Nanobody mutations at the surface of an Arm DNA-binding domain

The binder covers a patch of β-strands and neighboring loops on an Arm DNA-binding domain-containing protein from Bacteroidaceae. This surface mixes exposed hydrophobic side chains with arginines and lysines, and the binder is a 119-residue nanobody (VHH). All structures here are computed, so every effect on binding is a prediction and not a measurement.

Target sequence: MKSTFRVLFFLKRDKVKKNGNMPIMARITIDGKLAQFNTKLEINPKNWSAKTGKVNGRGAEFTRMNEMLDSIKATLHRHYQTILERDSYVTAEKVRNVFLGKEEKAKTLLQVFSQHNEQYKRGEIYQYIDNYCYLCG

Starting nanobody sequence: QVKLQESGGGLVQPGESLTLSCAVSVRITSDNLLGWYRQAPGKQREMVASIGGGASTTYLDSVKGRFTVSRDNTKNTVKLQMNSLKPEDTAIYYCNAQIARGNQIDEYWGQGTQVTVSS

Predicted starting complex, target first:
């Protein structure tokens, strides 16, 4: 049997920001073992569905947020497959650390994305490019 | 309903050790993230230590090397060994559990136990 892989998103509700937003966390589970990280995305809980682990607000902003979450999941899955193929062994912690290593290299771009997301219609494009960009890690 | 019951808090001198324990009312599985948070007066609650499946642990930088989180799945308990305690560690310590149910992660908190390190 192949190993199992799952990504879930949730709000860290005890970390309310001044604007009322809560951070979106990601949980990676591989073969019953988990790792978590802060996606650096945030959302008002009024626009979040805990049941589905997705944004449920209306409008392009919220649709784009869900596309960014889907991109994160796809990137994590790609890291999972790459590590599994290379090493024949993969952990949730390794997948998280590889993802965060690429986020560290792209932190300047991520900071610009977070500050100007409504002004950058291609914010989701930058996330996809960073996640697929070898230079980002 | 998930219930968390902390114990082991108290008053100690700087440099001493304490062990906190948390009884969890449901079976602890690898999908559950367990841990300890603390809240000092006037501050936001902060994560101190967490333990997940595969004994993966994460620590607040200021406690790393001094605190050790562990779990005993047969006794449904999570423990926090706190060594070399400092006055800055004075806080209410809360047990925390993040339980996955389908696509949803539910978060539960204990009532808290006071740890006071005299100055």
């Amino acid at each position: 049997m192949k190993s199992t892989f799952r990504v879930l998103f949730f709000l860290k509700r005890d970390k309310v920001k001044k604007n009322g937003n809560m951070p979106i966390m990601a949980r990676i589970t591989i073969d019953g073992k988990l790792a978590q990280f802060n996606t650096k995305l945030e959302i008002n809980p009024k626009n979040w569905s805990a049941k589905t682990g997705k944004v449920n607000g209306r409008g392009a902003e919220f649709t784009r947020m869900n596309e960014m979450l889907d991109s994160i999941k796809a990137t994590l899955h790609r890291h999972y497959q790459t590590i599994l193929e290379r090493d024949s062994y993969v952990t949730a912690e390794k997948v998280r650390n590889v993802f965060l290593g690429k986020e560290e290299k792209a932190k300047t771009l991520l900071q610009v994305f977070s500050q100007h997301n409504e002004q950058y219609k291609r914010g989701e494009i930058y996330q996809y490019i960073d996640n697929y960009c070898y230079l980002c890690g | 309903q998930v219930k968390l019951q902390e114990s082991g808090g108290g008053l100690v001198q700087p440099g001493e050790s304490l062990t906190l324990s948390c009884a969890v009312s449901v079976r602890i599985t690898s999908d559950n993230l367990l841990g300890w948070y603390r809240q000092a007066p006037g501050k936001q609650r902060e994560m101190v230590a967490s333990i997940g499946g595969g004994a993966s642990t994460t620590y607040l930088d200021s406690v790393k090397g001094r605190f050790t989180v562990s779990r005993d799945n047969t006794k449904n308990t999570v423990k926090l060994q706190m060594n070399s305690l400092k006055p800055e560690d004075t806080a209410i310590y809360y047990c925390n559990a993040q339980i996955a149910r389908g696509n949803q992660i539910d978060e539960y908190w204990g009532q808290g136990t006071q740890v006071t390190v005299s100055s």

Residues are numbered sequentially along each chain, without an antibody numbering scheme. Every mutation is in the binder, and each step begins from the best design so far.

In the starting model, the binder's third complementarity-determining region (CDR3) lies across the strands: Gln98 hydrogen-bonds to target Arg27 and Gln36, and Ile105 packs against target Leu8, Phe10 and Arg27. Leu33 in CDR1 rests on target Leu34 and Gln36. Glu107 and the framework residues Tyr37, Arg45 and Trp109 meet the target loop running from Lys12 to Lys15.

Step 1. The mutation Ala100→Glu is predicted to outperform the starting design. Alanine at this CDR3 position only grazes target Arg27, whereas glutamate forms salt bridges with Arg6 and Arg27 and packs against Leu8. Binder Gly102 and Asn103 give up their hydrogen bonds to target Arg6, but a carboxylate between the arginines appears to more than repay that loss. Glu100 is carried forward.

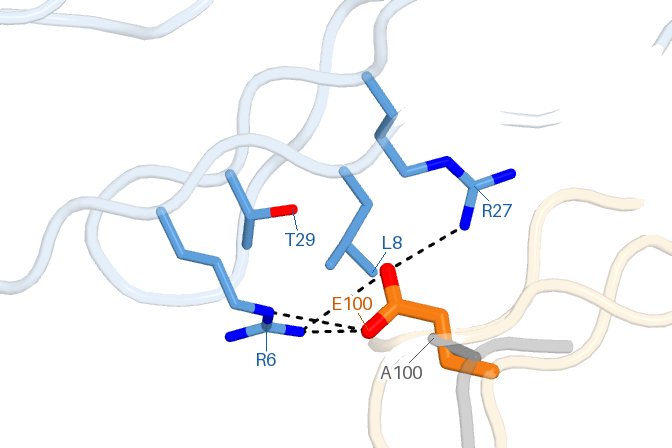
Ala100→Glu beside target Arg6, Leu8, Arg27 and Thr29, with the old side chain in gray, the new one in orange and target residues in blue. The close-ups each come from a single predicted structure, whose polar contacts are dashed; some don't hold up in repeat predictions, and the text doesn't count them.

Step 2. As a variant of the best design so far, Ala55→Gly/Thr58→Asp/Gly102→Pro/Ile105→Val is a stronger predicted binder. In CDR2, position 55 has no persistent target contact before or after, while Asp58 gains a salt bridge to target Arg96, in a helix that threonine did not engage. In CDR3, position 102 trades a slight touch on target Leu8 for one on Ala50, and the smaller Val105 keeps Phe10 but releases Leu8 and Arg27. Binder Asn103 now hydrogen-bonds to the backbone of target Lys51 and packs on Thr52, while binder Gln104 loses its packing on Lys51. The added charge pair and a stiffer loop may both help, but their effects cannot be separated. All four mutations are kept.

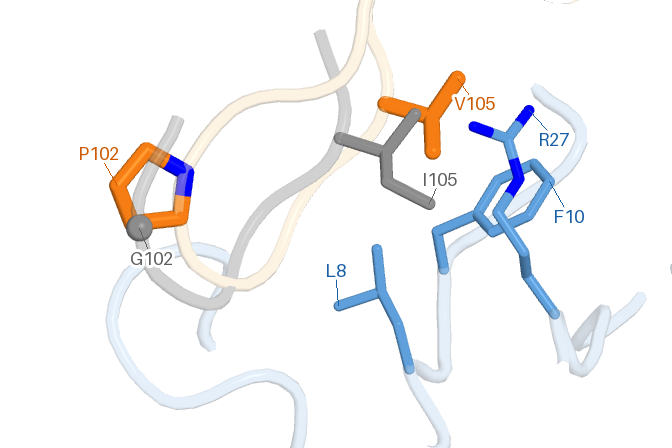
Ile105→Val and Gly102→Pro, shown with target Leu8, Phe10 and Arg27.

Step 3. The Val105→Tyr variant is expected to bind much less strongly than the best design so far. Valine packs against target Phe10, but with tyrosine the model finds no reliable binding arrangement. Since both isoleucine and valine fit here, the likely problem is a ring too large for the space over the strands. Val105 stays.

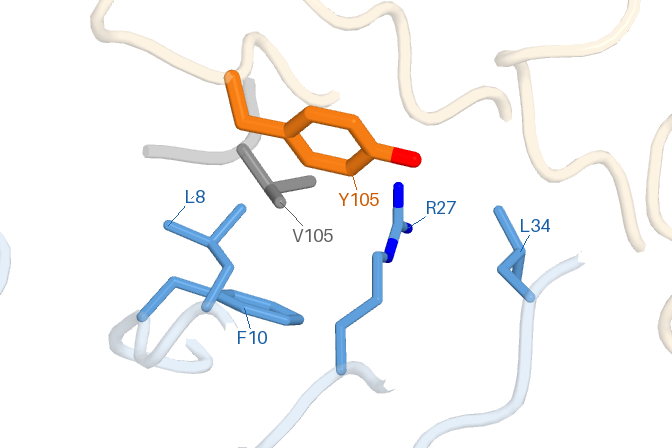
Val105→Tyr laid onto the earlier design's pose, near target Leu8, Phe10, Arg27 and Leu34.

Step 4. Val105→Phe, at the same CDR3 position, is predicted to strongly disfavor binding. The valine contact with target Phe10 again gives way to an uncertain placement of the binder. Phenylalanine lacks the hydroxyl of tyrosine and also fares poorly, which points to ring size or shape more than polarity. The mutation is dropped.

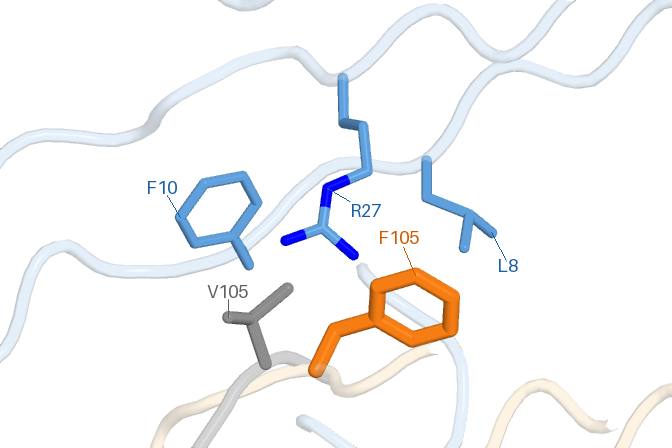
Val105→Phe with target Leu8, Phe10 and Arg27.

Step 5. The set Ser30→Asp/Leu33→Phe/Gly53→Phe/Val105→Thr is predicted to underperform the best design so far by a wide margin. Beforehand, Ser30 only brushes target Gly32, Leu33 packs on target Leu34, Gly53 makes no lasting contact, and Val105 packs on target Phe10. The variant has no dependable modeled complex. The new rings may crowd CDR1 and CDR2, and threonine brings a hydroxyl into a hydrophobic contact, but no single cause is established. None is kept.

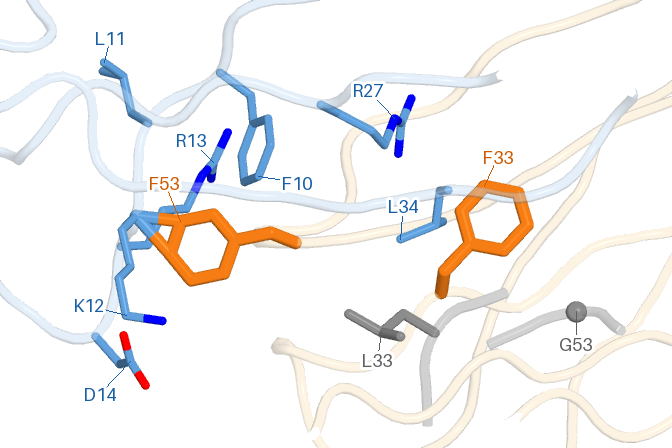
Leu33→Phe and Gly53→Phe, with target residues including Phe10, Lys12, Arg27 and Leu34.

Step 6. Leu33→Ile/Glu100→Val/Arg101→Pro/Gln104→Val yields a far weaker predicted binder, and its position on the target is unresolved. Valine cannot reproduce the salt bridges from Glu100 to target Arg6 and Arg27. The set also alters the side chains that pack on target Leu34 (Leu33) and Ala50 (Gln104), and it replaces Arg101, which only skims target Leu8, with a proline that could reshape CDR3. Losing the charge is a plausible contributor, though it is not isolated here. The set is discarded.

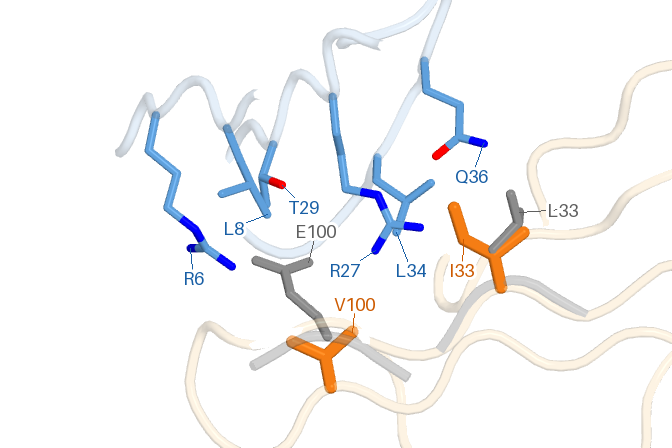
Glu100→Val and Leu33→Ile laid onto the earlier design's pose, near target Arg6, Leu8, Arg27 and Leu34.

Step 7. The Leu33→Glu/Gln98→Tyr/Pro102→Arg/Asn103→Asp variant is predicted to bind much less strongly. Glu33 puts a charge where leucine lay against target Leu34, and Tyr98 replaces the amide that hydrogen-bonded to target Arg27 and Gln36. Arg102 removes a proline that lightly touched target Ala50, while Asp103 lacks the side-chain hydrogen-bond donor that asparagine can offer the Lys51 backbone. No trustworthy complex emerges to distinguish these possible costs, and the best design so far is unchanged.

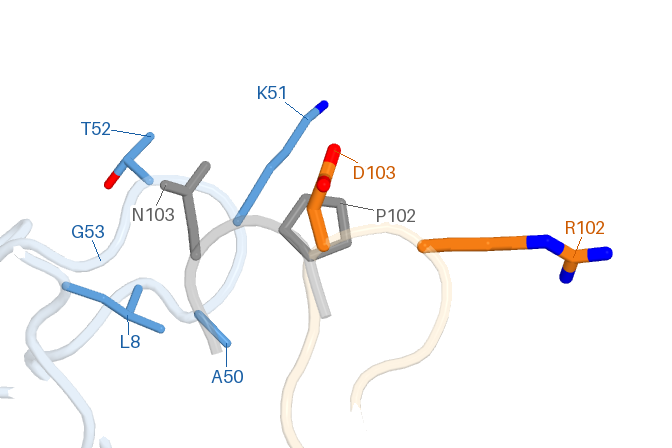
Asn103→Asp and Pro102→Arg laid onto the earlier design's pose, near target Leu8, Ala50, Lys51 and Thr52.

Step 8. Asp31→Pro/Leu33→Gln/Asp58→Tyr/Pro102→Tyr is expected to strongly disfavor binding. Asp31 has only glancing contacts with target Arg6, Arg27 and Leu34, as Pro102 does with Ala50, but moving prolines in or out can change a loop's shape. Gln33 offers target Leu34 a more polar partner, and Tyr58 cannot keep the salt bridge to target Arg96. The variant does not settle convincingly on the target, so these explanations remain inferences. It is set aside.

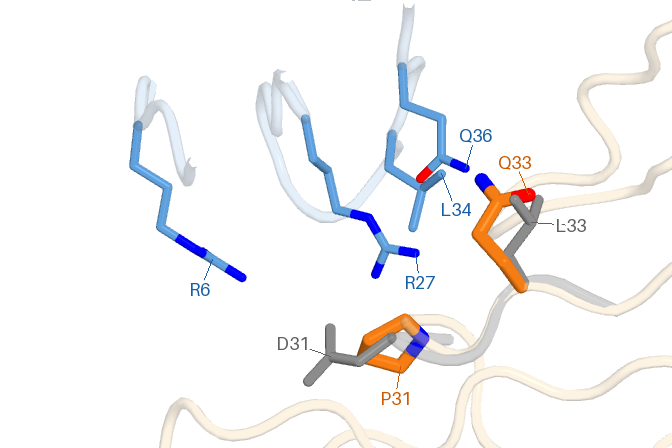
Leu33→Gln and Asp31→Pro laid onto the earlier design's pose, near target Arg6, Arg27, Leu34 and Gln36.

Step 9. In the predictions, Leu33→Phe/Asp58→Lys/Glu100→Arg/Arg101→Ser falls far short of the best design so far. The acids that paired with target Arg96 (Asp58) and with Arg6 and Arg27 (Glu100) both become basic, which would turn attraction into repulsion. Phe33 also enlarges the side chain against target Leu34, and Ser101 replaces a residue with only a marginal Leu8 contact. Charge reversal is a reasonable suspect, but the modeled binding arrangement is too uncertain to confirm it. The set is not retained.

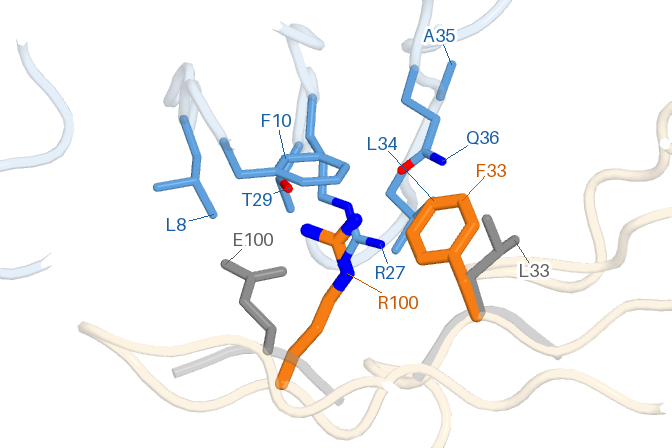
Glu100→Arg and Leu33→Phe laid onto the earlier design's pose, near target Leu8, Arg27, Leu34 and Gln36.

Step 10. The reversion Glu100→Ala makes a much weaker predicted binder. The salt bridges to target Arg6 and Arg27 shrink to faint contacts, and the packing on Leu8 disappears. Binder Asp58 also loses its salt bridge to target Arg96, and a new hydrogen bond from binder Tyr37 to target Lys12 does not compensate. Together with step 1, this single mutation suggests that Glu100 anchors the interface and helps position distant contacts. Glutamate stays.

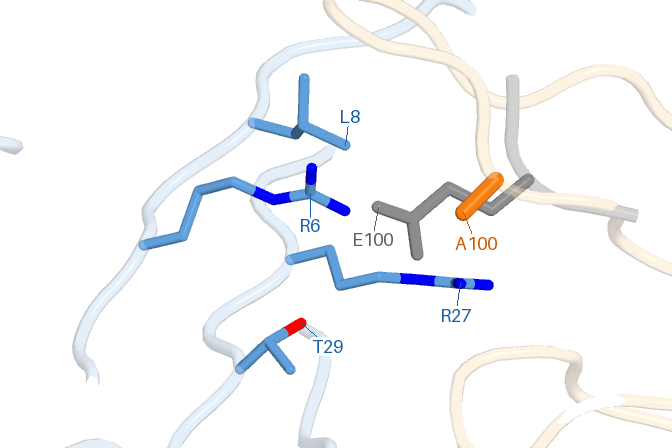
Glu100→Ala with target Arg6, Leu8, Arg27 and Thr29.

Step 11. The Gly52→Ser variant is predicted to bind more strongly than the best design so far. Glycine at this CDR2 position has no consistent target contact, whereas serine packs against target Leu34. Nearby, the backbone of binder Gly54 gains a hydrogen bond to target Lys33, and binder Ser56 gains one to the Leu34 backbone. A small side chain seems to fill a gap and settle CDR2 against this strand. Ser52 is carried forward.

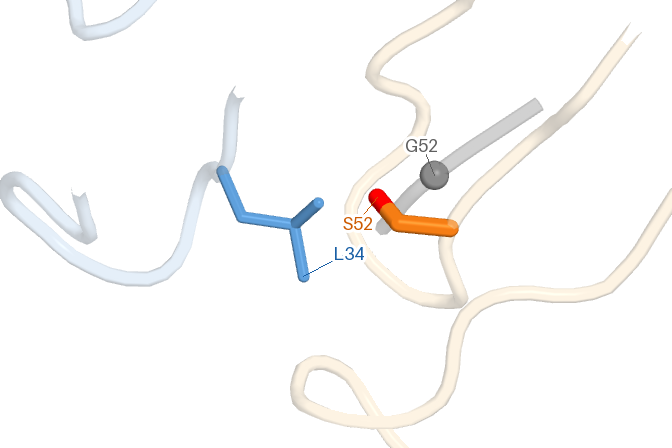
Gly52→Ser beside target Leu34.

Step 12. Glu107→Phe, at the end of CDR3, is predicted to be highly unfavorable for binding. Glutamate packs against target Lys12 and forms a salt bridge with it, although it also lies near the like charge of Asp14. Phenylalanine removes both the attraction and the repulsion, and the binder no longer docks reliably in the model. The lysine pairing apparently outweighs the nearby acid, though the bulk of the ring may also matter. Glu107 remains.

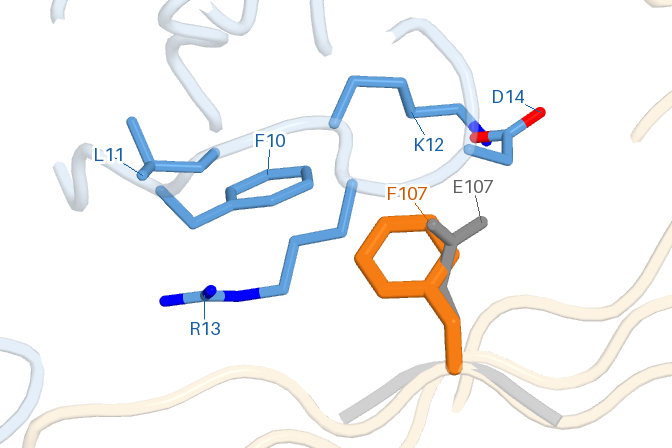
Glu107→Phe laid onto the earlier design's pose, near target Phe10, Lys12, Arg13 and Asp14.

Step 13. The set Gly54→Asp/Ser56→Leu/Glu100→Tyr/Asn103→Leu is computed to perform far below the best design so far. Leucines cannot make the side-chain hydrogen bonds that Ser56 and Asn103 direct to the backbone of target Leu34 and Lys51, respectively. Tyr100 removes the charge facing target Arg6 and Arg27, and Asp54 may distort the backbone that bonds to target Lys33. With no well-defined complex, the loss cannot be divided among them. None is adopted.

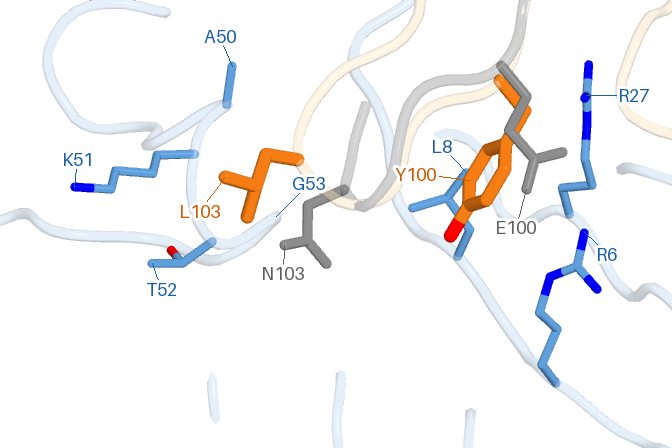
Glu100→Tyr and Asn103→Leu laid onto the earlier design's pose, near target Arg6, Arg27, Lys51 and Thr52.

Step 14. Ser52→Asn gives a much weaker predicted binder. Serine packs on target Leu34, while asparagine makes only slight contact with Lys33 and Leu34. That modest change does not fully explain so large a decline. Because serine also outperforms glycine, the site may suit a small side chain and accommodate a larger amide poorly. Ser52 is retained.

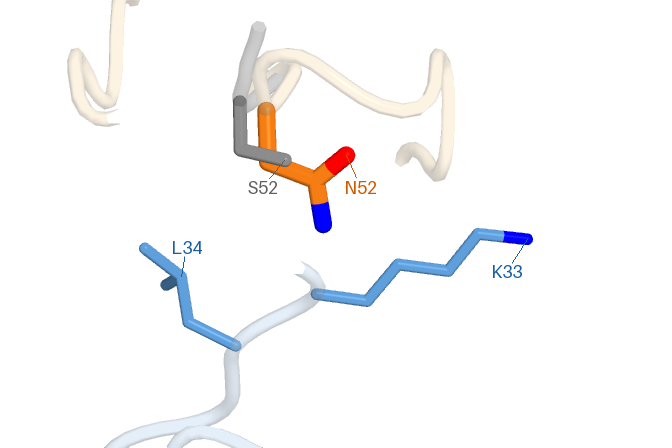
Ser52→Asn beside target Lys33 and Leu34.

Step 15. The Gln98→Glu/Pro102→Gly/Val105→Ile/Glu107→Asp variant is expected to bind far less strongly, and its placement is uncertain. Gly102 replaces a proline that now grazes target Leu8, and Ile105 enlarges the side chain on target Phe10, but both were compatible with the starting complex. Suspicion therefore leans toward Glu98, which loses the donor in the amide bonded to target Arg27 and Gln36, and Asp107, which may be too short to reach target Lys12. Neither is tested alone, and the set is dropped.

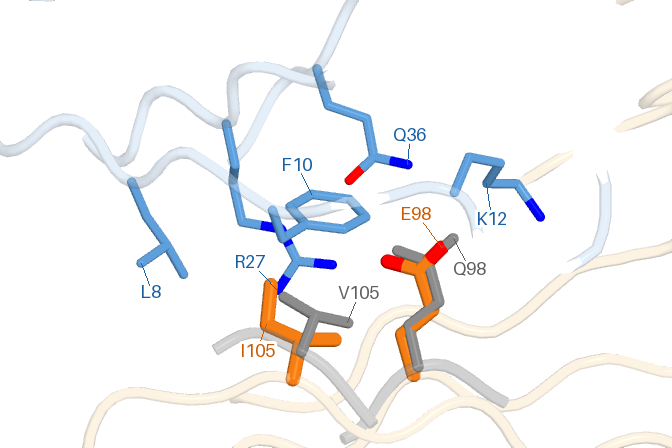
Val105→Ile and Gln98→Glu laid onto the earlier design's pose, near target Leu8, Phe10, Arg27 and Gln36.

The best design overall comes from step 11 and carries Gly52→Ser/Ala55→Gly/Thr58→Asp/Ala100→Glu/Gly102→Pro/Ile105→Val. It is predicted to bind far better than the starting design, with a confidently modeled interface.

Final nanobody sequence: QVKLQESGGGLVQPGESLTLSCAVSVRITSDNLLGWYRQAPGKQREMVASISGGGSTDYLDSVKGRFTVSRDNTKNTVKLQMNSLKPEDTAIYYCNAQIERPNQVDEYWGQGTQVTVSS

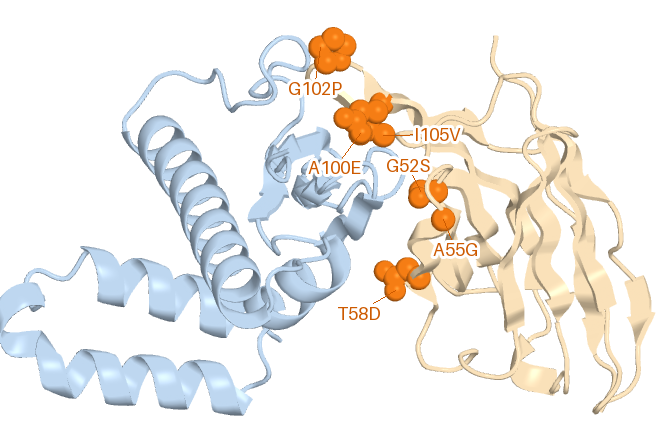
The whole final complex, with the target in pale blue, the binder in pale orange and the side chains that differ from the start as orange spheres.

The predictions favor a binder that answers this target's positive charges with acids and covers its hydrophobic patches with modest side chains. Single mutations give the clearest support to binder Glu100 against target Arg6 and Arg27, Glu107 against Lys12, a small Ser52 against Leu34, and a compact aliphatic residue such as Val105 on Phe10.

Other contacts belong to the favored model without being tested individually. Binder Asp31 pairs with target Arg6, Asp58 with Arg96, and Arg45 with Asp14. Leu33 packs on target Leu34, while Gln98 hydrogen-bonds to Arg27 and Gln36, Asn103 to the Lys51 backbone, and Gly54 and Ser56 to the Lys33–Leu34 strand. The predictions argue against aromatic rings at binder positions 105 and 107, asparagine at 52, removing the acid at 100, and replacing several established contact residues at once.